Questions on a nanobody interface with RIN2

A glutamine on a strand of human Ras and Rab interactor 2 (RIN2), our target, lies among aromatic rings from the nanobody we start with. All structures and binding effects here come from computational prediction, not from laboratory measurement.

The target sequence: FQNYLRVAFQEVNSGCTGKTLLVRPYITTEDVCQICAEKFKVGDPEEYSLFLFVDETWQQLAEDTYPQKIKAELHSRPQPHIFHFVYKRIKN

The starting nanobody: QLQLQESGPGLVKPSETLSLTCTVSGGSISSRNYFWGWIRQPPGKGLEWIGHIYYTGATYYNPSLKDRVTISVDTSKNQFSLKLSSVTAADTAVYYCARHKGWIEGRIPEFDYRGQGTLVTVSS

Modelled complex:
């Protein structure tokens, strides 16, 4: 199995950067956020979450969701989808 | 057991603001696993998602309603609220508060708990 997850990091007033994470198939969104906080060196990780951008819409992912399952469901659709997982601040 | 209960006036005059509160009991609204939302069902029609809020105050709204809707959360009271401004007869519906998982494959976010609903009638 290929166990990679591409995550973009979006910070206010800066460009997007991305990293490919090596992850377990059962990784939760919470665990991805913890890895992202370390990899992108954020000092206030409680202010961030993982988001999905698909079909021109943003969705915040609850922490007990499974990004690898979401990726598999998107790949199983009959039409190609462009989607991005994005670690970014939760707006107030 | 988690319970959600809607409260608020059942009759609202046209052009005024519809205001509802949802009280959550049997569990905490402060959760990183859930979103707290409002859905409605006009008479004889299907469910329509209005919007939802994360406990931090982050909001997500149905684009068709976004200019008239405000959802707020008060974690100290374990409550969240809906305000829908400039109502017309088209806003007459049964309004439900709900706990959403935040993952959307289609039109309405999945939910696992919902209140019993409250009818709000917009009438002169």
């Amino acid at each position: 199995f290929q166990n990679y997850l591409r995550v973009a990091f979006q910070e206010v007033n800066s460009g997007c950067t991305g990293k490919t994470l090596l992850v377990r198939p059962y990784i939760t969104t919470e665990d991805v956020c913890q890895i992202c906080a370390e990899k992108f060196k954020v000092g206030d990780p409680e202010e961030y979450s993982l988001f999905l951008f698909v079909d021109e819409t943003w969705q915040q992912l609850a922490e007990d969701t499974y990004p690898q399952k979401i990726k598999a469901e998107l790949h199983s659709r009959p039409q190609p989808h462009i989607f991005h997982f994005v670690y970014k601040r939760i707006k107030n | 057991q988690l319970q959600l209960q809607e409260s608020g006036p059942g009759l609202v005059k046209p052009s005024e603001t519809l205001s509802l509160t949802c009280t959550v009991s049997g569990g905490s609204i402060s959760s990183r696993n859930y979103f707290w939302g409002w859905i409605r069902q006009p008479p004889g029609k299907g469910l329509e998602w209005i919007g939802h809020i994360y406990y931090t105050g982050a909001t997500y709204y149905n684009p068709s309603l976004k200019d008239r809707v405000t959802i707020s959360v008060d974690t100290s009271k374990n409550q969240f609220s809906l305000k829908l401004s400039s109502v017309t007869a088209a806003d007459t519906a049964v309004y439900y508060c709900a706990r959403h998982k935040g993952w959307i494959e289609g039109r309405i976010p999945e939910f696992d708990y919902r209140g019993q609903g409250t009818l709000v009638t917009v009438s002169s």

Numbering runs sequentially along each chain, without an antibody scheme. That glutamine is Gln60, and the rings are binder Phe35 in CDR1 and Tyr54 and Tyr60 in CDR2. Nearby, binder Arg32 and Asn33 meet an acidic target loop, while Trp103 in CDR3 rests against target Leu52, Gln59 and Ile70. Each round edits the baseline, meaning the best binder so far.

Q: Do Phe35 to Trp and Tyr60 to Lys together strengthen or weaken the complex?

A: They are predicted to do neither, so the baseline stays. Phe35 lies against target Gln60 and Ala62, whereas tryptophan hydrogen bonds to Gln60 and touches Ile90. Lysine gives up the contacts of Tyr60 with target Phe51 and Gln60 and finds no lasting partner. The binder shifts, and gains and losses plausibly cancel.

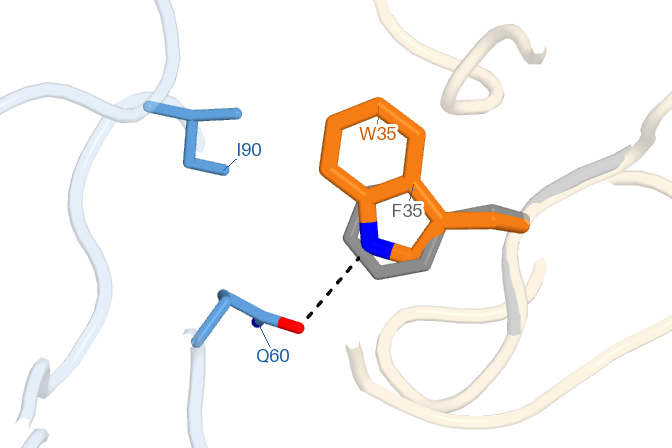
Phe35 to Trp, with the old side chain in gray overlaid on the new pose, the new one in orange, and target Gln60 and Ile90 in blue. In every panel, a dashed line is a polar contact in that particular model; some don't hold up in repeat predictions, and the text doesn't count them.

Q: Is Phe35 to Tyr with Ile104 to Val an upgrade?

A: Yes, a predicted upgrade, and both edits enter the baseline. Tyr35 still touches target Ala62, and its hydroxyl allows hydrogen bonds to the backbone of Gln60 and Ala62. In CDR3, Val104 loses the hold that isoleucine has on target Gln59. The pose moves, with binder Thr56 engaging Gln60 as Tyr60 releases it. The hydroxyl is a likely contributor, though the paired edits share the credit.

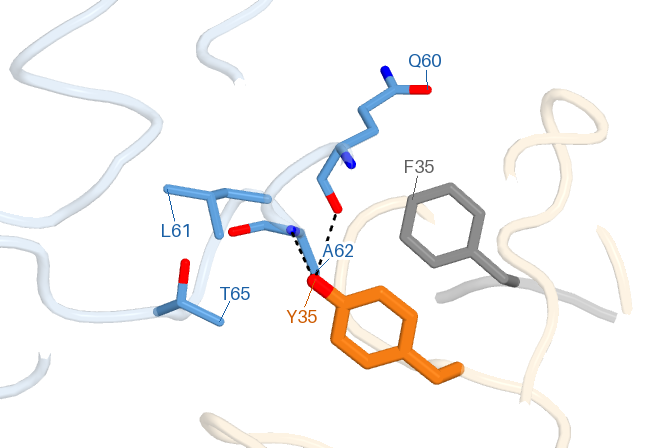
Phe35 to Tyr, with target Gln60, Leu61, Ala62 and Thr65.

Q: Does Tyr35 to Phe with Val104 to Thr reduce the binder's hold?

A: Yes, the predicted hold is greatly reduced, and we keep the baseline. Phenylalanine cannot make tyrosine's bonds to the target backbone, and threonine makes position 104 more polar. The variant cannot be placed reliably on the target, so its new contacts are unknown.

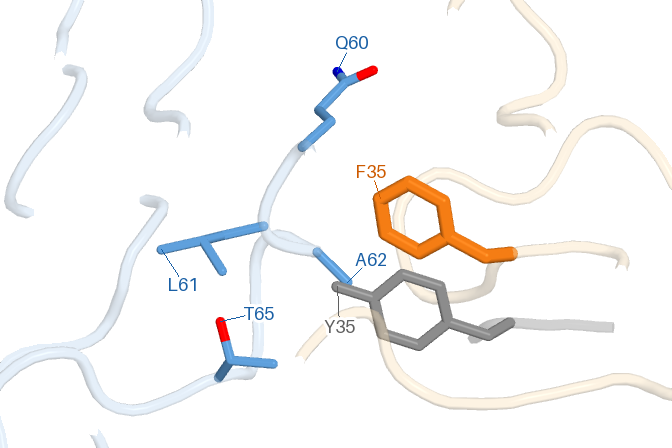
Tyr35 to Phe, with target Gln60, Leu61, Ala62 and Thr65.

Q: Does Tyr35 to Phe with Gly102 to Ala strengthen or weaken the complex?

A: It weakens the modelled complex severely, and neither edit is kept. Gly102 in CDR3 only grazes target Thr65, but an added methyl group might crowd that spot or alter the loop's shape. No dependable pose emerges to tell us.

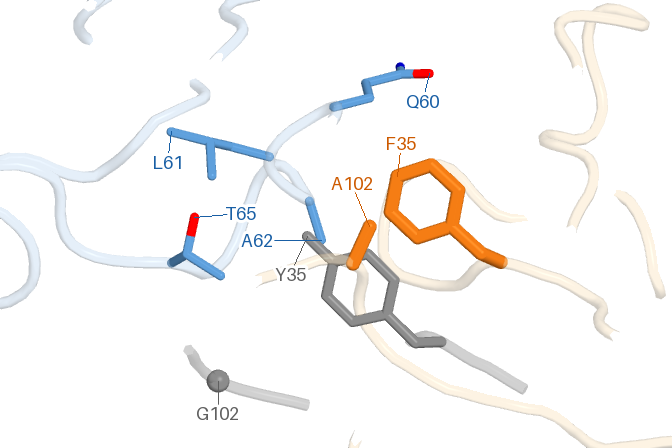
Tyr35 to Phe and Gly102 to Ala, with target Gln60, Leu61, Ala62 and Thr65.

Q: Is Tyr35 to Phe with Gly102 to Ser an upgrade?

A: No, a steep predicted downgrade, with an uncertain pose, and the baseline stands. Each return to Phe35 removes the hydroxyl that bonds to target Gln60 and Ala62, suggesting a common cause. Yet each comes with another edit, and the starting design docks with Phe35, so the hydroxyl may be only part of the story.

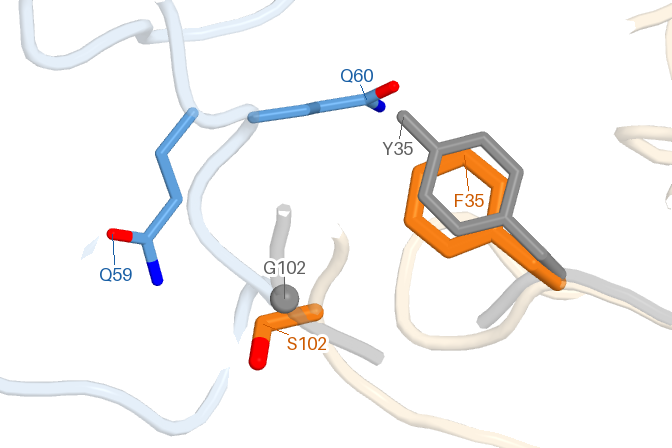
Tyr35 to Phe and Gly102 to Ser, with target Gln59 and Gln60 and the old binder overlaid on the new pose.

Q: Does Lys101 to His loosen the hold on the target?

A: Yes, the computed hold is far looser, so lysine stays. This CDR3 residue forms a salt bridge with target Asp64. Histidine is shorter and mostly uncharged, so it probably cannot sustain that pairing, although its own placement is unresolved.

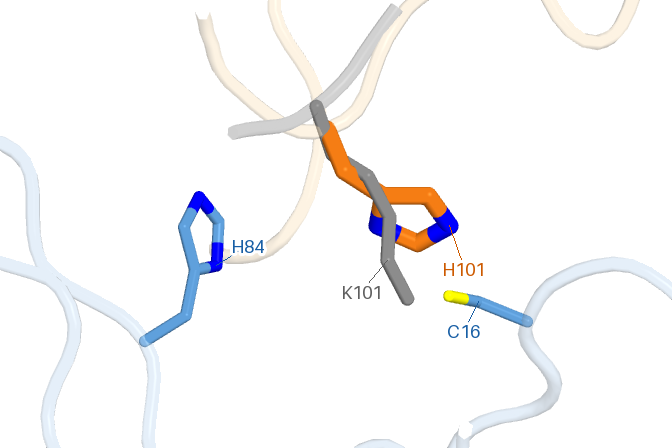
Lys101 to His, with target Cys16 and His84 and the old binder overlaid on the new pose.

Q: Do Ala58 to Asn and Lys101 to Arg strengthen or weaken the complex?

A: They strengthen it in the prediction, and both are carried forward. In CDR2, Ala58 touches target Gln60, and the larger asparagine reaches Phe51 as well. Arginine preserves the salt bridge to target Asp64, while binder Glu105 loses contact with target Arg77. Either the added surface or arginine's broader charged group could account for the gain.

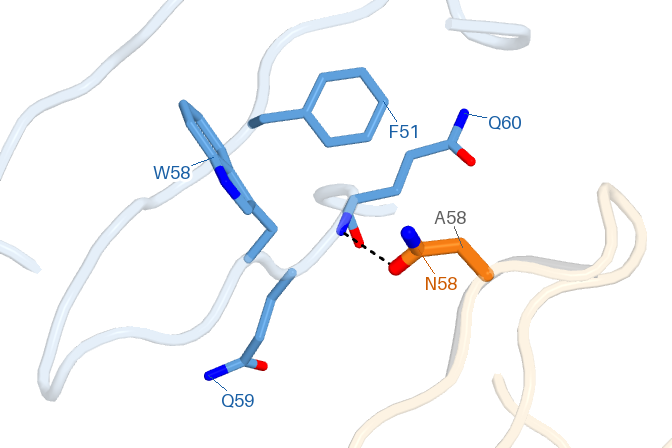
Ala58 to Asn, with target Phe51, Trp58, Gln59 and Gln60.

Q: Is Arg101 to Lys with Gly102 to Ala an upgrade?

A: No, a major computed downgrade, and we set it aside. There is no trustworthy pose to inspect. Since lysine pairs with target Asp64 in an earlier baseline, suspicion falls more on alanine, which cannot adopt all the backbone shapes open to glycine.

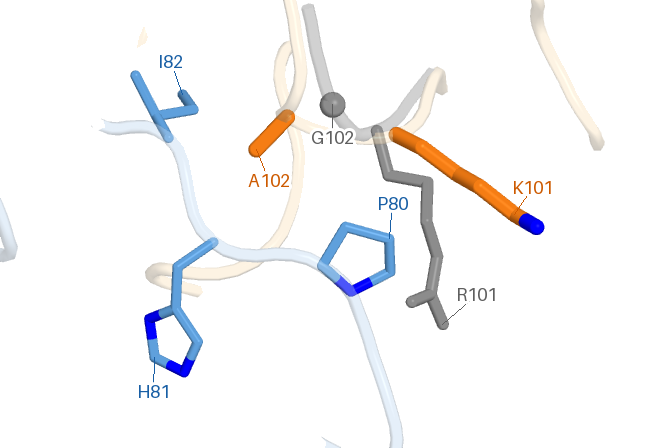
Arg101 to Lys and Gly102 to Ala, with target Pro80, His81 and Ile82 and the old binder overlaid on the new pose.

Q: May I ask whether Arg101 to Ala reduces the binder's hold?

A: Yes, the predicted hold drops sharply, and arginine remains. Alanine has neither the reach nor the charge to pair with target Asp64, and the binder finds no convincing position. Taken with histidine, this suggests that position 101 needs a long, positive side chain.

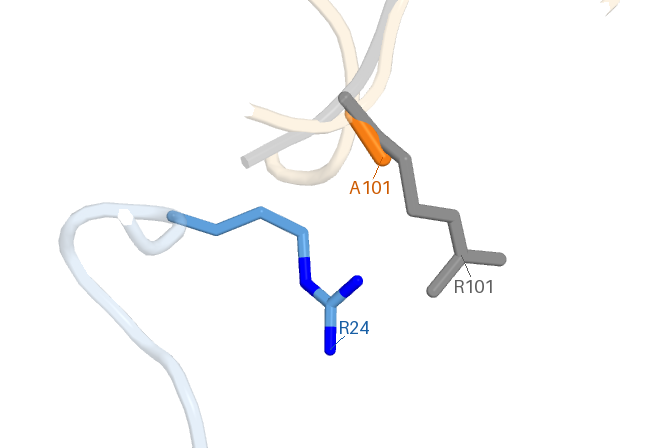
Arg101 to Ala, with target Arg24 and the old binder overlaid on the new pose.

Q: Do Arg101 to Lys and Trp103 to Ser strengthen or weaken the complex?

A: They are predicted to weaken it greatly, leaving the baseline unchanged. Trp103 covers target Leu52 and Ile70, a hydrophobic patch poorly suited to a small, polar serine. Losing the ring seems the likelier cause, but the edits come together and the new contacts cannot be read reliably.

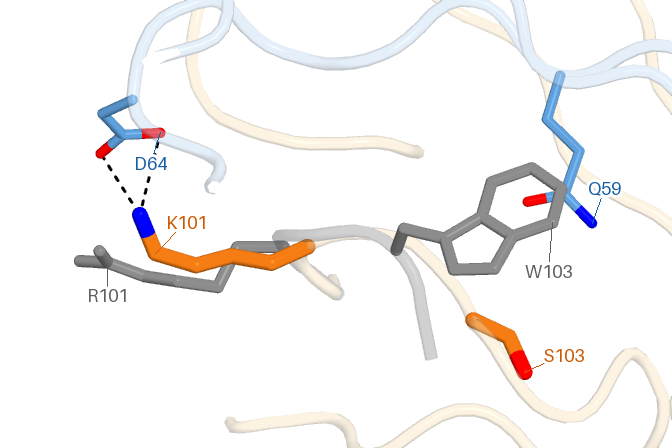
Arg101 to Lys and Trp103 to Ser, with target Gln59 and Asp64 and the old binder overlaid on the new pose.

Q: Is Glu105 to Asn an upgrade?

A: Yes, a large predicted upgrade, and it becomes the baseline. Glu105 in CDR3 presses against Glu73 on a target helix, bringing negative charges together. Neutral asparagine instead hydrogen bonds to target Arg77. This edit alone earns the credit, probably by exchanging a repulsion for a favorable polar contact.

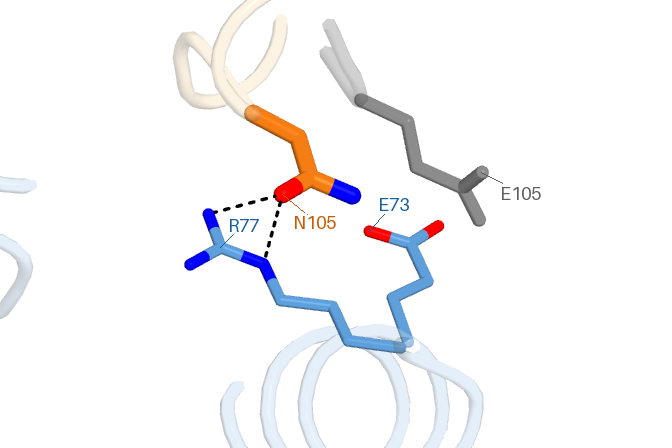
Glu105 to Asn, with target Glu73 and Arg77 and the old binder overlaid on the new pose.

Q: Do Arg32 to Met and Tyr54 to Phe reduce how well the binder holds on?

A: Yes, the expected hold is much poorer, and both are dropped. Arg32 grips target Glu63 through a salt bridge and a backbone hydrogen bond, while Tyr54 bonds to the same residue's backbone. Methionine removes the charge and phenylalanine the hydroxyl. The resulting pose is doubtful, and we cannot apportion the loss.

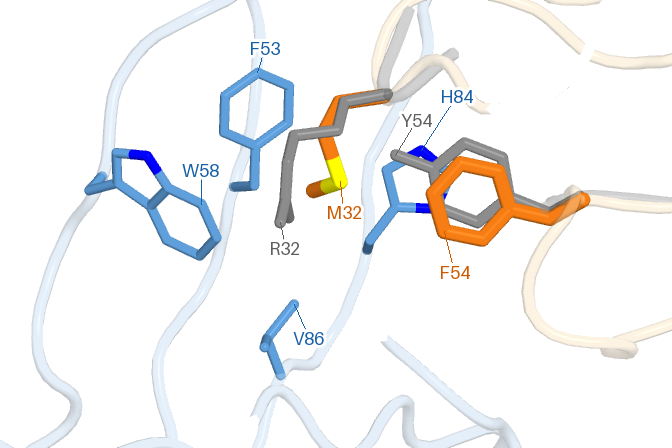
Arg32 to Met and Tyr54 to Phe, with target Phe53, Trp58, His84 and Val86 and the old binder overlaid on the new pose.

Q: Do Thr56 to Ser and Trp103 to Asn strengthen or weaken the complex?

A: They weaken the modelled complex greatly, so neither stays. In CDR2, serine retains threonine's hydrogen bond to target Gln60 but loses its packing against Gln60 and Ile90. Trp103 in this baseline contacts target Leu52, Ile70 and Leu74 and bonds to Glu73, whereas Asn103 makes only a backbone hydrogen bond to Gln59. Binder Asn105 also releases target Arg77. Lost nonpolar packing plausibly outweighs the contacts gained elsewhere.

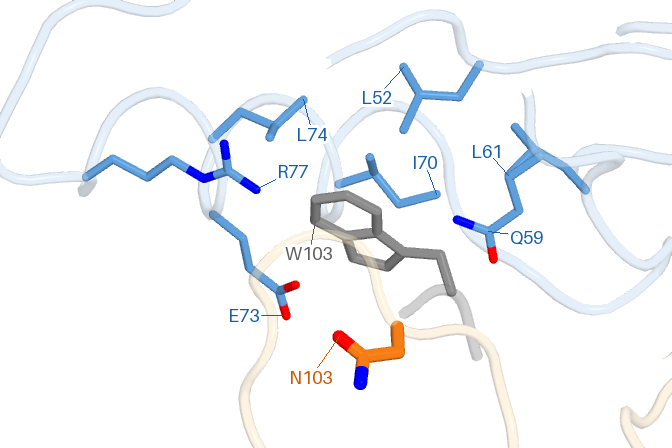
Trp103 to Asn, with target Leu52, Gln59, Ile70, Glu73, Leu74 and Arg77.

Q: Is Thr56 to His an upgrade?

A: No, a large predicted downgrade, and threonine stays. It fits against target Gln60 and Ile90 while hydrogen bonding to Gln60. A histidine ring may be too bulky there, though the pose is too uncertain to confirm a clash.

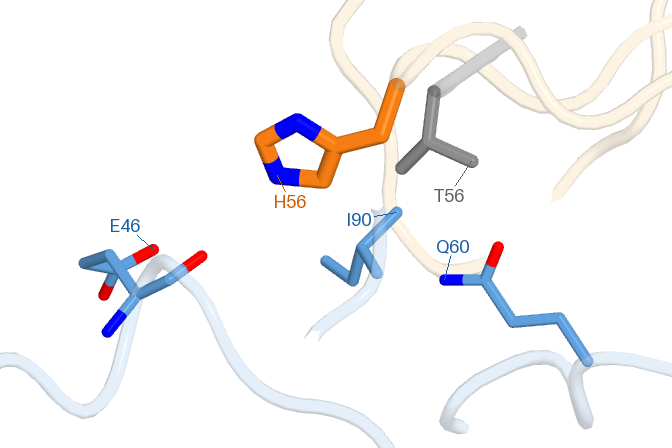
Thr56 to His, with target Glu46, Gln60 and Ile90.

The best variant in the series carries Phe35 to Tyr, Ala58 to Asn, Lys101 to Arg, Ile104 to Val and Glu105 to Asn. It ranks far above the start in the predictions, with a confidently modelled interface.

Its sequence: QLQLQESGPGLVKPSETLSLTCTVSGGSISSRNYYWGWIRQPPGKGLEWIGHIYYTGNTYYNPSLKDRVTISVDTSKNQFSLKLSSVTAADTAVYYCARHRGWVNGRIPEFDYRGQGTLVTVSS

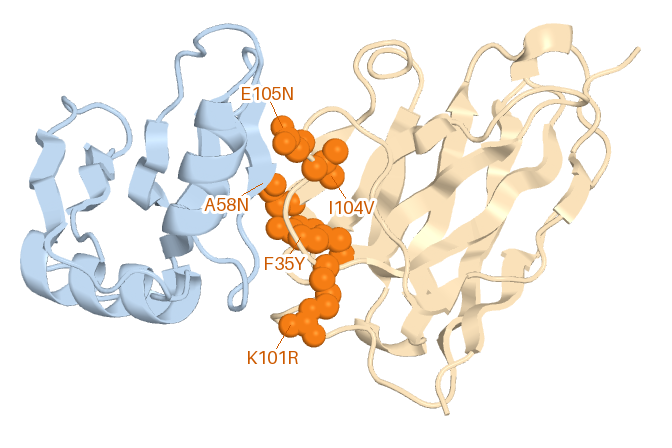
The whole final complex, with the target in pale blue, the binder in pale orange and side chains that differ from the start as orange spheres.

What, then, does RIN2 want from a binder? Around target Gln60 and Ala62, the predictions favor side chains that both pack and hydrogen bond: binder Tyr35, Tyr54 and a compact Thr56. Opposite target Glu63 and Asp64 they favor long, positive side chains, binder Arg32 and Arg101. The patch of target Leu52, Ile70 and Leu74 suits the large aromatic ring of binder Trp103, and target Glu73 and Arg77 suit a neutral, polar residue at binder position 105. Binder Asn58 and Val104 touch target Gln60 and Gln59 respectively in the final model, but their separate worth is untested.

The predictions argue most directly against a negative charge at binder position 105, a short, uncharged residue at 101 and histidine at 56. On the less certain evidence of paired edits, they also favor leaving Gly102 alone and avoiding the loss of the Trp103 ring, the Arg32 charge or the hydroxyls of Tyr35 and Tyr54.